# Nanobody mutations against a Variovorax PAAR domain-containing protein

The starting design was a 116-residue nanobody (VHH) modelled against a PAAR domain-containing protein from an unclassified Variovorax, possibly a single domain of that protein.

Target sequence: MHDLPPAERESQLSSGGSGLPVIRVGDKTTHGGFVIEGIDDFKIDGVPVSGVGHKVVCPRCFGVHQIAEGSARTVVHGIPIATESMKTTCGALLIASQKRFCLDPSTILTSRTGQAA

Starting nanobody: QVQLVESGGGLVQPGGRLRLSCAASGFTSKIDVMQWYRQSPGTERELVAAIMMSLGTTDYGDSVKGRFTISRDNAKTTVYLEMNSLKPEDTATYYCSAYSGERQYWGRGTQVTVSS

Here is the predicted structure of the unmutated complex.
Amino acid sequence: MHDLPPAERESQLSSGGSGLPVIRVGDKTTHGGFVIEGIDDFKIDGVPVSGVGHKVVCPRCFGVHQIAEGSARTVVHGIPIATESMKTTCGALLIASQKRFCLDPSTILTSRTGQAA
Amino acid sequence: QVQLVESGGGLVQPGGRLRLSCAASGFTSKIDVMQWYRQSPGTERELVAAIMMSLGTTDYGDSVKGRFTISRDNAKTTVYLEMNSLKPEDTATYYCSAYSGERQYWGRGTQVTVSS
Repeated sequence: MHDLPPAERESQLSSGGSGLPVIRVGDKTTHGGFVIEGIDDFKIDGVPVSGVGHKVVCPRCFGVHQIAEGSARTVVHGIPIATESMKTTCGALLIASQKRFCLDPSTILTSRTGQAA
Repeated sequence: QVQLVESGGGLVQPGGRLRLSCAASGFTSKIDVMQWYRQSPGTERELVAAIMMSLGTTDYGDSVKGRFTISRDNAKTTVYLEMNSLKPEDTATYYCSAYSGERQYWGRGTQVTVSS
């Protein structure tokens, strides 16, 4: 029985190709905010990955905001995973700190509160 | 009722130290994040430091990295801001903030003045 080598090779090819980097807890936004929530058991380099509905602090807009967009293809525990350039509910864009693990952004799911794409 | 009470502000000389405290009480939902913001007259509030209460993960504003440290007590009801190597530019009102139950809460602030 083969362990996940083919899946890792496919992920590495995606990261070297045309995808956008995956968002994690601690990643910044164009408003100077950062992501404060993620999926505790789905991590890149020990840091939880984030997706639609996860909370974002925004020092410009204040209040509770969320990631509003995520990948239609990559869904973990019912949560579409977010990439760089996807929006928060206050209109900020997410900025990934890691650039190796990427997703194809060809289809984006949005939450009801995020009306983009 | 929900309260965030800051303390520990004061007047210090450049290069000095201060420790701020923020005591949280009256929350009925879990506190997800506690933060320190600061504001000088005529400026917007800026994030100074944040701590994610369940995991202990921290983040800092660029202007304070390496000089300020946020921490929490064992009960996760009080957070601290250790401020070292203080500069005149750090002069501001410092506000505690908490995210809980889909809301952001604010304290009344404590004044920090760095002047020779």

Numbering runs sequentially along each chain, not by an antibody scheme. All structures and binding effects described here came from computation, not measurement.

The nanobody engaged the target through all three CDRs and its framework. Binder V33, L47, A50 and M52 covered a hydrophobic patch of target V25, F34 and I36. Binder Q35 and Y99 met target V57, with Y99 also reaching G63 and V64, while framework Y37, R45 and W106 lay against target P59 and F62. Binder D32 and E102 formed salt bridges with target K55, and binder Y99 and Q104 hydrogen-bonded to the target's G63 backbone.

Each design was made from the running best and compared with it. Mutations always refer to the binder.

## 1. D59P

In CDR2, D59 only grazed target G26, K28 and F34. Proline was favored by the calculation, and this design became the running best. It sat against target F34 and I36 in a shifted pose, where binder L47 gained target G33 and V57, M52 gained E37, and A50 lost F34. A compact nonpolar ring probably suited this patch better than a carboxylate.

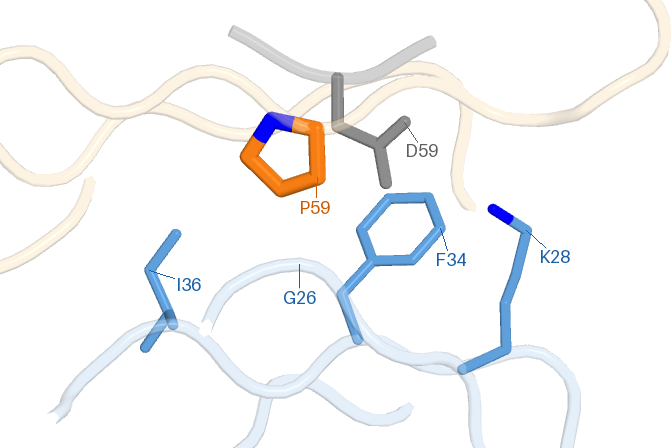
D59P near target G26, K28, F34 and I36, with the old side chain in gray, the new one in orange and target residues in blue. These views use one predicted model apiece and draw its polar contacts as dashes; some don't hold up in repeat predictions, and the text doesn't count them.

## 2. E102Y

E102 of CDR3 now made only marginal contact with target V64. The predicted effect of tyrosine was strongly negative. No reliable binding arrangement emerged, perhaps because the ring was too bulky or because an acid was useful near target K55.

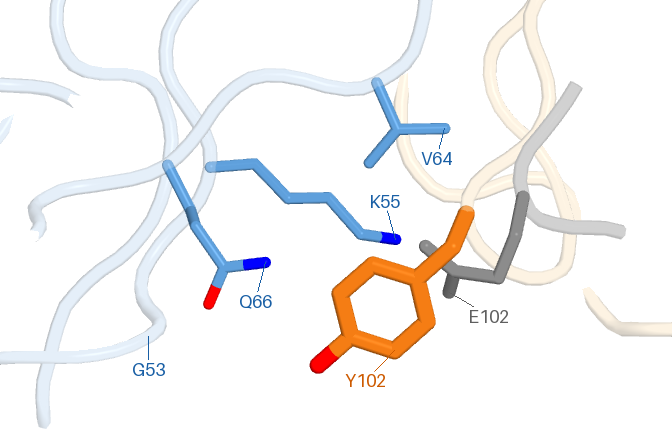
E102Y with target G53, K55, V64 and Q66.

## 3. Y99V

Y99, also in CDR3, rested on target V57 and V64 and hydrogen-bonded to the V56 backbone. The valine design was predicted to bind worse. V99 contacted target I36 and V64, and the pose moved: binder D32, A50 and M52 gained target K55, F34 and V25, respectively, but Q35 lost V57 and L47 lost G33 and V57. The gains apparently did not offset the missing hydrogen bond and the uncovering of V57.

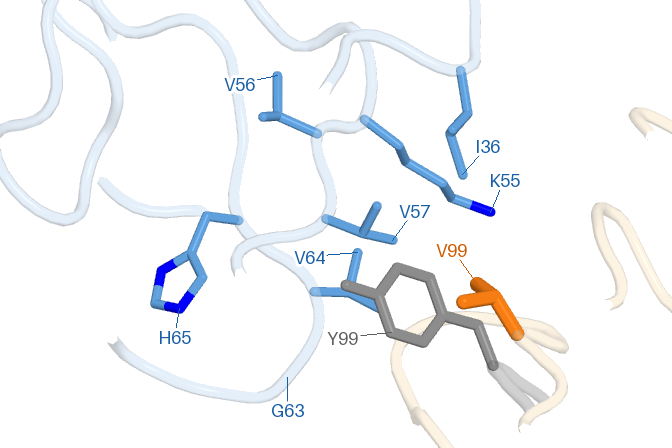
Y99V among target I36, V56, V57 and V64.

## 4. Q104W

CDR3 residue Q104 lay against target G63 and hydrogen-bonded to its backbone. The calculation heavily disfavored tryptophan and could not place the binder with confidence. A large indole may have been unable to approach the backbone as the slender amide had.

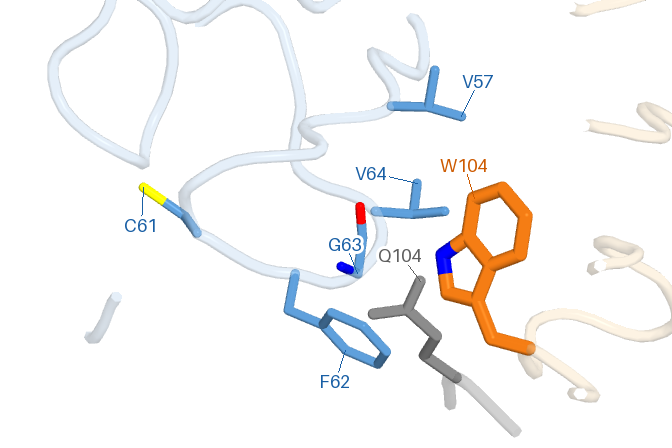
Q104W beside target V57, F62, G63 and V64.

## 5. M52F

M52 in CDR2 contacted target I36 and E37. With phenylalanine, predicted binding was much worse, and the complex had no dependable geometry. Both residues are hydrophobic, so the likely issue was shape: methionine can bend along a surface where a rigid ring cannot.

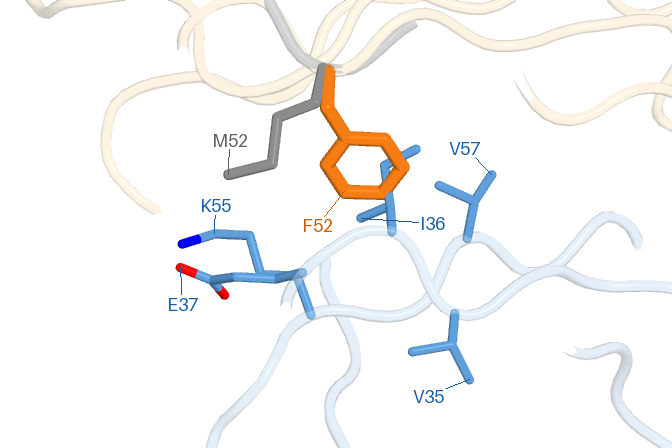
M52F near target V35, I36 and E37, with the two designs superimposed.

## 6. Q35E

Q35 of CDR1 leaned on target V57. Glutamate had a large negative predicted effect and left the pose uncertain. Since the two side chains are nearly the same size, the cost plausibly came from burying a charge against valine.

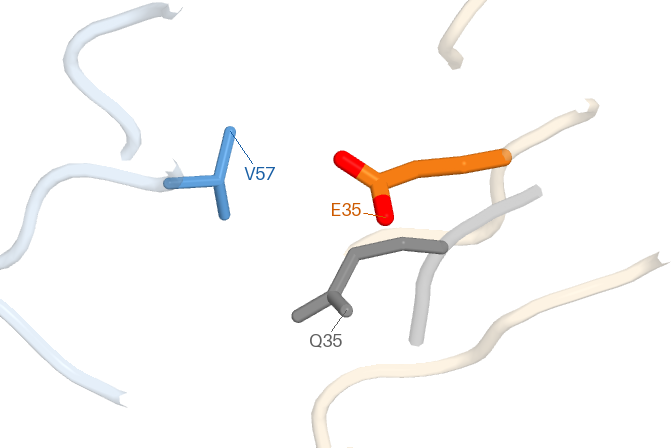
Q35E next to target V57.

## 7. P59I

The binder's P59 sat against target F34 and I36. Isoleucine was strongly disfavored by the calculation, which found no convincing way to dock the design. Nonpolar character alone seemed insufficient, and proline's compactness or backbone constraint may have mattered.

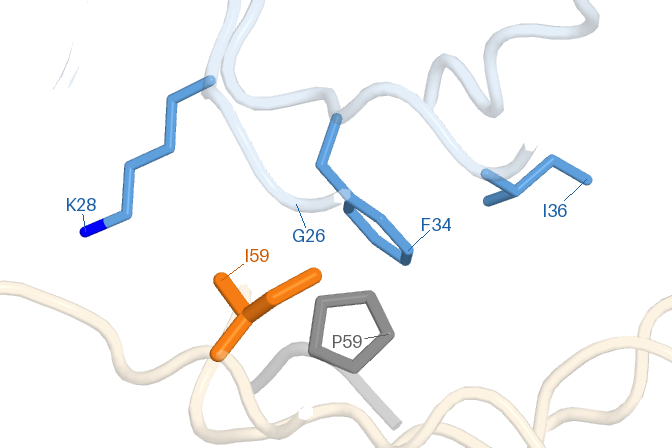
P59I with target G26, K28, F34 and I36.

## 8. Y99W

Binder Y99 still bonded to the target's V56 backbone and covered V57 and V64. The tryptophan design was predicted to bind far worse, with no well-defined placement. Although aromatic, tryptophan is wider and presents its hydrogen-bond donor elsewhere, so it probably could not stand in for tyrosine.

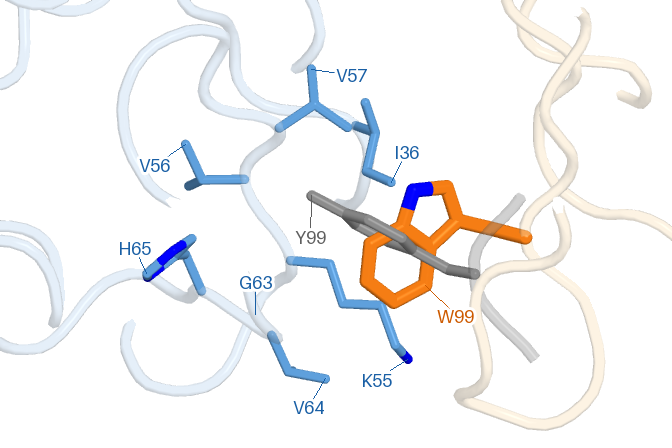
Y99W amid target V56, V57, G63 and V64.

## 9. E102D

Binder E102 just brushed target V64. With aspartate the predicted effect was neutral, and the running best stayed unchanged. D102 made the same faint contact. Alongside the tyrosine result, this suggested that an acid of either length fitted here.

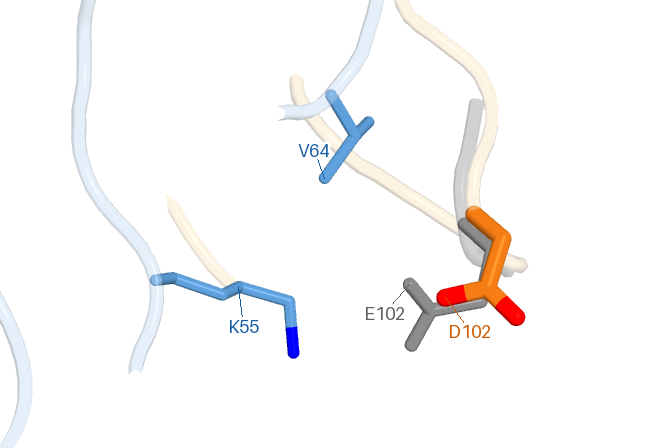
E102D near target K55 and V64.

## 10. Y99M

This mutation again replaced the tyrosine that met target V57, V64 and the V56 backbone. The calculation disfavored methionine by a wide margin. M99 kept both valine contacts but lacked the hydrogen bond, suggesting that in this pose the hydroxyl or the ring's shape mattered beyond hydrophobic coverage.

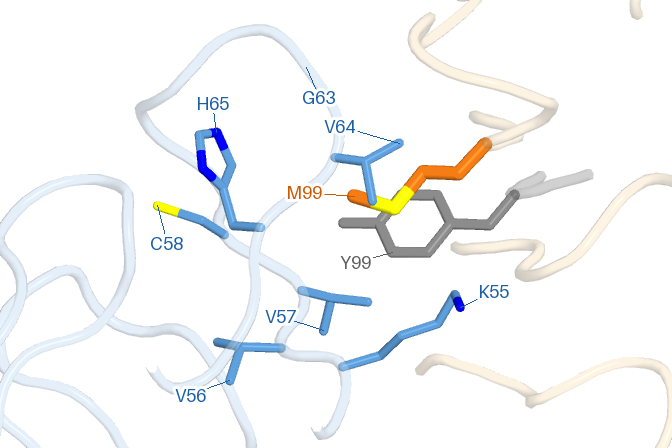
Y99M alongside target V56, V57 and V64.

## 11. D32Y

In CDR1, D32 was only loosely in touch with target K55. The predicted effect of tyrosine was sharply negative, and no trustworthy pose was obtained. So light a contact does not explain this well, though losing an acid near the lysine or adding bulk may have contributed.

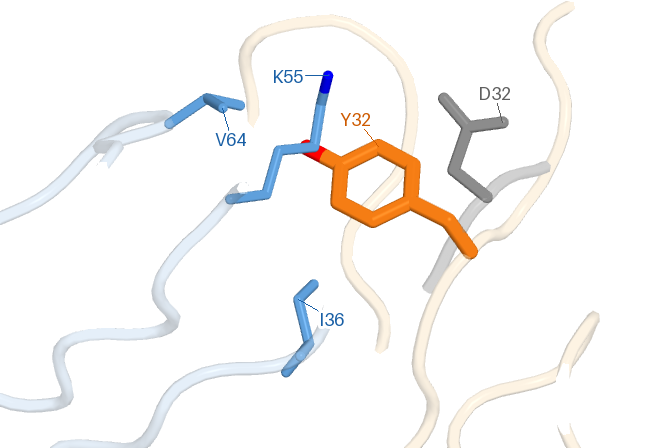
D32Y with target I36, K55 and V64.

## 12. T57I

T57 of CDR2 lay against target V25. The isoleucine design was predicted to bind better and became the running best, carrying D59P with it. I57 kept the V25 contact while the binder repositioned. Binder A50, M52 and L55 gained target F34, V25 and P48, respectively; binder L47, M52 and P59 lost target V57, E37 and I36. Exchanging a hydroxyl for more hydrocarbon likely improved the match to V25.

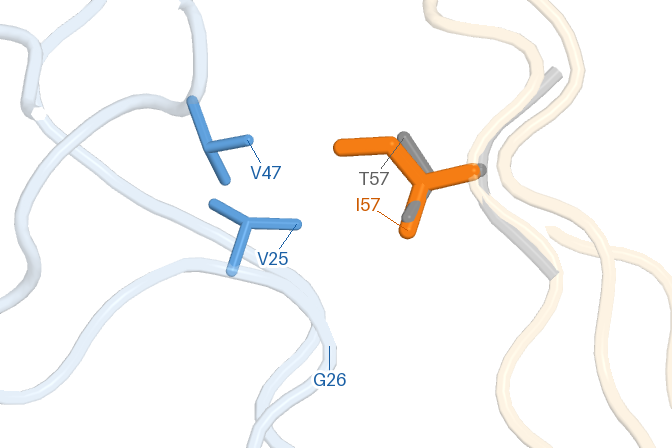
T57I near target V25, G26 and V47, with the two designs superimposed.

## 13. Q104E

In the new pose, binder Q104 had no persistent contact with the target. Glutamate was strongly disfavored by the calculation. It made no lasting contact either, so the contacts leave this result unexplained.

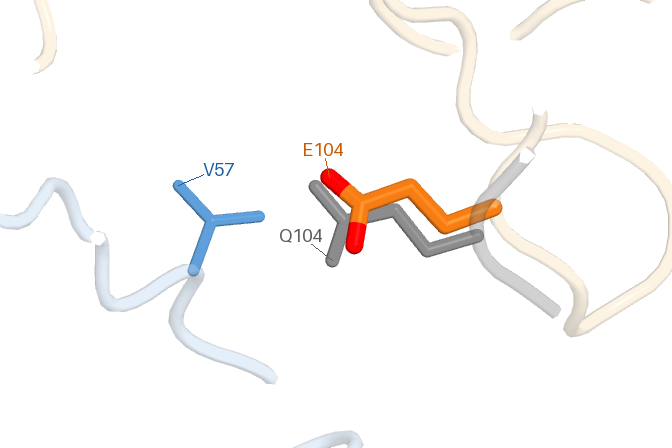
Q104E and target V57.

## 14. Y99V

Binder Y99 now touched only target I36, with no hydrogen bond to V56. The predicted effect of valine was positive, and it joined D59P and T57I in the running best. V99 reached target I36 and V64, while target K55 gained a salt bridge from binder D32 and a hydrogen bond from the G101 backbone.

The same mutation had been disfavored in design 3. Probably the tyrosine had less to lose once T57I had shifted the pose, and a smaller residue let the loops settle around K55.

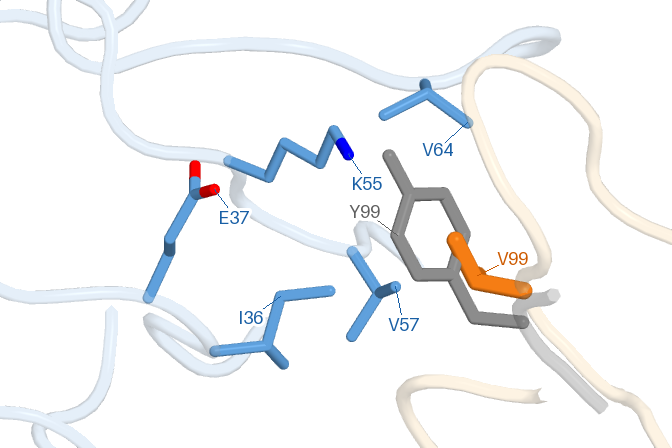
Y99V among target I36, K55, V57 and V64.

## 15. G101F

G101 in CDR3 hydrogen-bonded to target K55 through its backbone. The phenylalanine design was predicted to bind much worse. F101 found no stable partner, and binder D32 lost K55, Q35 lost V57 and L47 lost G33, although V33, Q35 and M52 picked up target F34. Glycine's small size or backbone freedom may have been needed to hold the loop against the lysine.

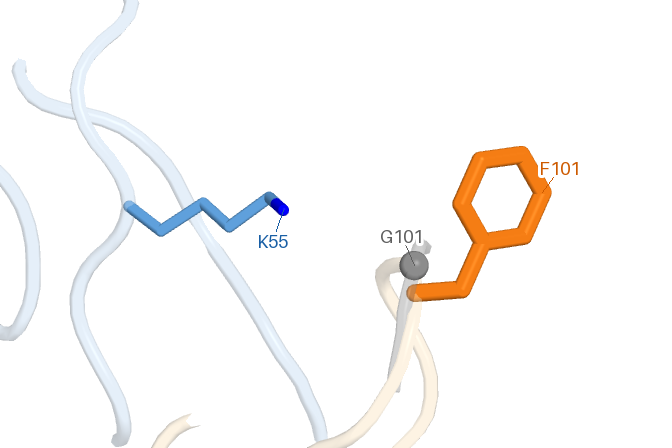
G101F beside target K55.

## 16. L55R

CDR2 residue L55 skimmed target V25 and P48. Arginine had a strongly negative predicted effect. It formed a salt bridge with target D40, and binder V33, Q35 and M52 gained F34, but Q35 lost target V57 and L47 lost target G33 and P59. The peripheral charge pair seemingly came at the expense of central packing.

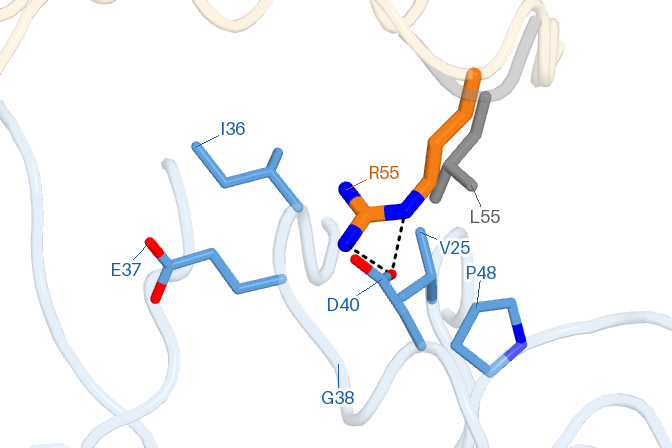
L55R with target V25, D40 and P48.

## 17. M52L

Binder M52 spanned target V25 and I36. Leucine was heavily disfavored by the calculation. It retained I36 but no longer reached V25. Together with M52F, this pointed to a preference for methionine's long, flexible, unbranched chain.

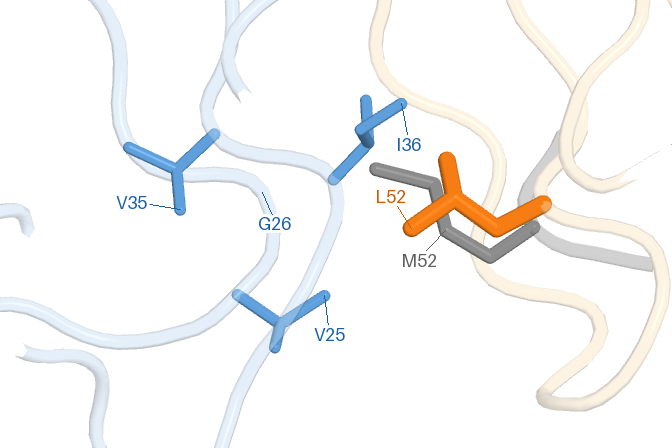
M52L near target V25, G26, V35 and I36.

## The final design

The overall best was design 14, combining T57I+D59P+Y99V. It was predicted to bind far better than the starting nanobody, and its interface was modelled with confidence.

Final sequence: QVQLVESGGGLVQPGGRLRLSCAASGFTSKIDVMQWYRQSPGTERELVAAIMMSLGITPYGDSVKGRFTISRDNAKTTVYLEMNSLKPEDTATYYCSAVSGERQYWGRGTQVTVSS

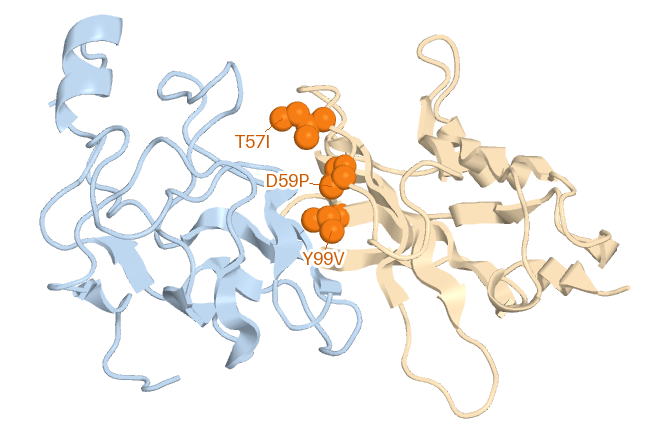
The whole final complex, with the target in pale blue, the binder in pale orange and side chains that differ from the start as orange spheres.

## What the target wants from a binder

The predictions favored closely fitted nonpolar side chains over target V25, F34, I36 and V64. On the binder, these were isoleucine at 57 against V25, proline at 59 against G26 and F34, methionine at 52 across V25 and I36, and valine at 99 against I36 and V64. Position 99 depended on the pose, with tyrosine preferred while it could bond to the target's V56 backbone. Binder V33, L47 and A50 completed the patch, and Y37 and L47 met target P59, though none of these four was varied.

Polar groups surrounded this core. Target K55 paired with binder D32, E102 and the G101 backbone, consistent with a preference for acids at 32 and 102 and glycine at 101. Neutral Q35 suited target V57. Untested framework contacts linked binder E44 to target R60, binder R45 to the target's P59 backbone, and binder D62 and the Y60 backbone to target K28.

The calculation disfavored new aromatic rings at binder 32, 52, 101, 102 and 104, tryptophan or methionine at 99 in the earlier pose, and new charges at 35, 55 and 104. Even the nonpolar exchanges M52L and P59I fared poorly, suggesting that shape mattered as much as hydrophobicity.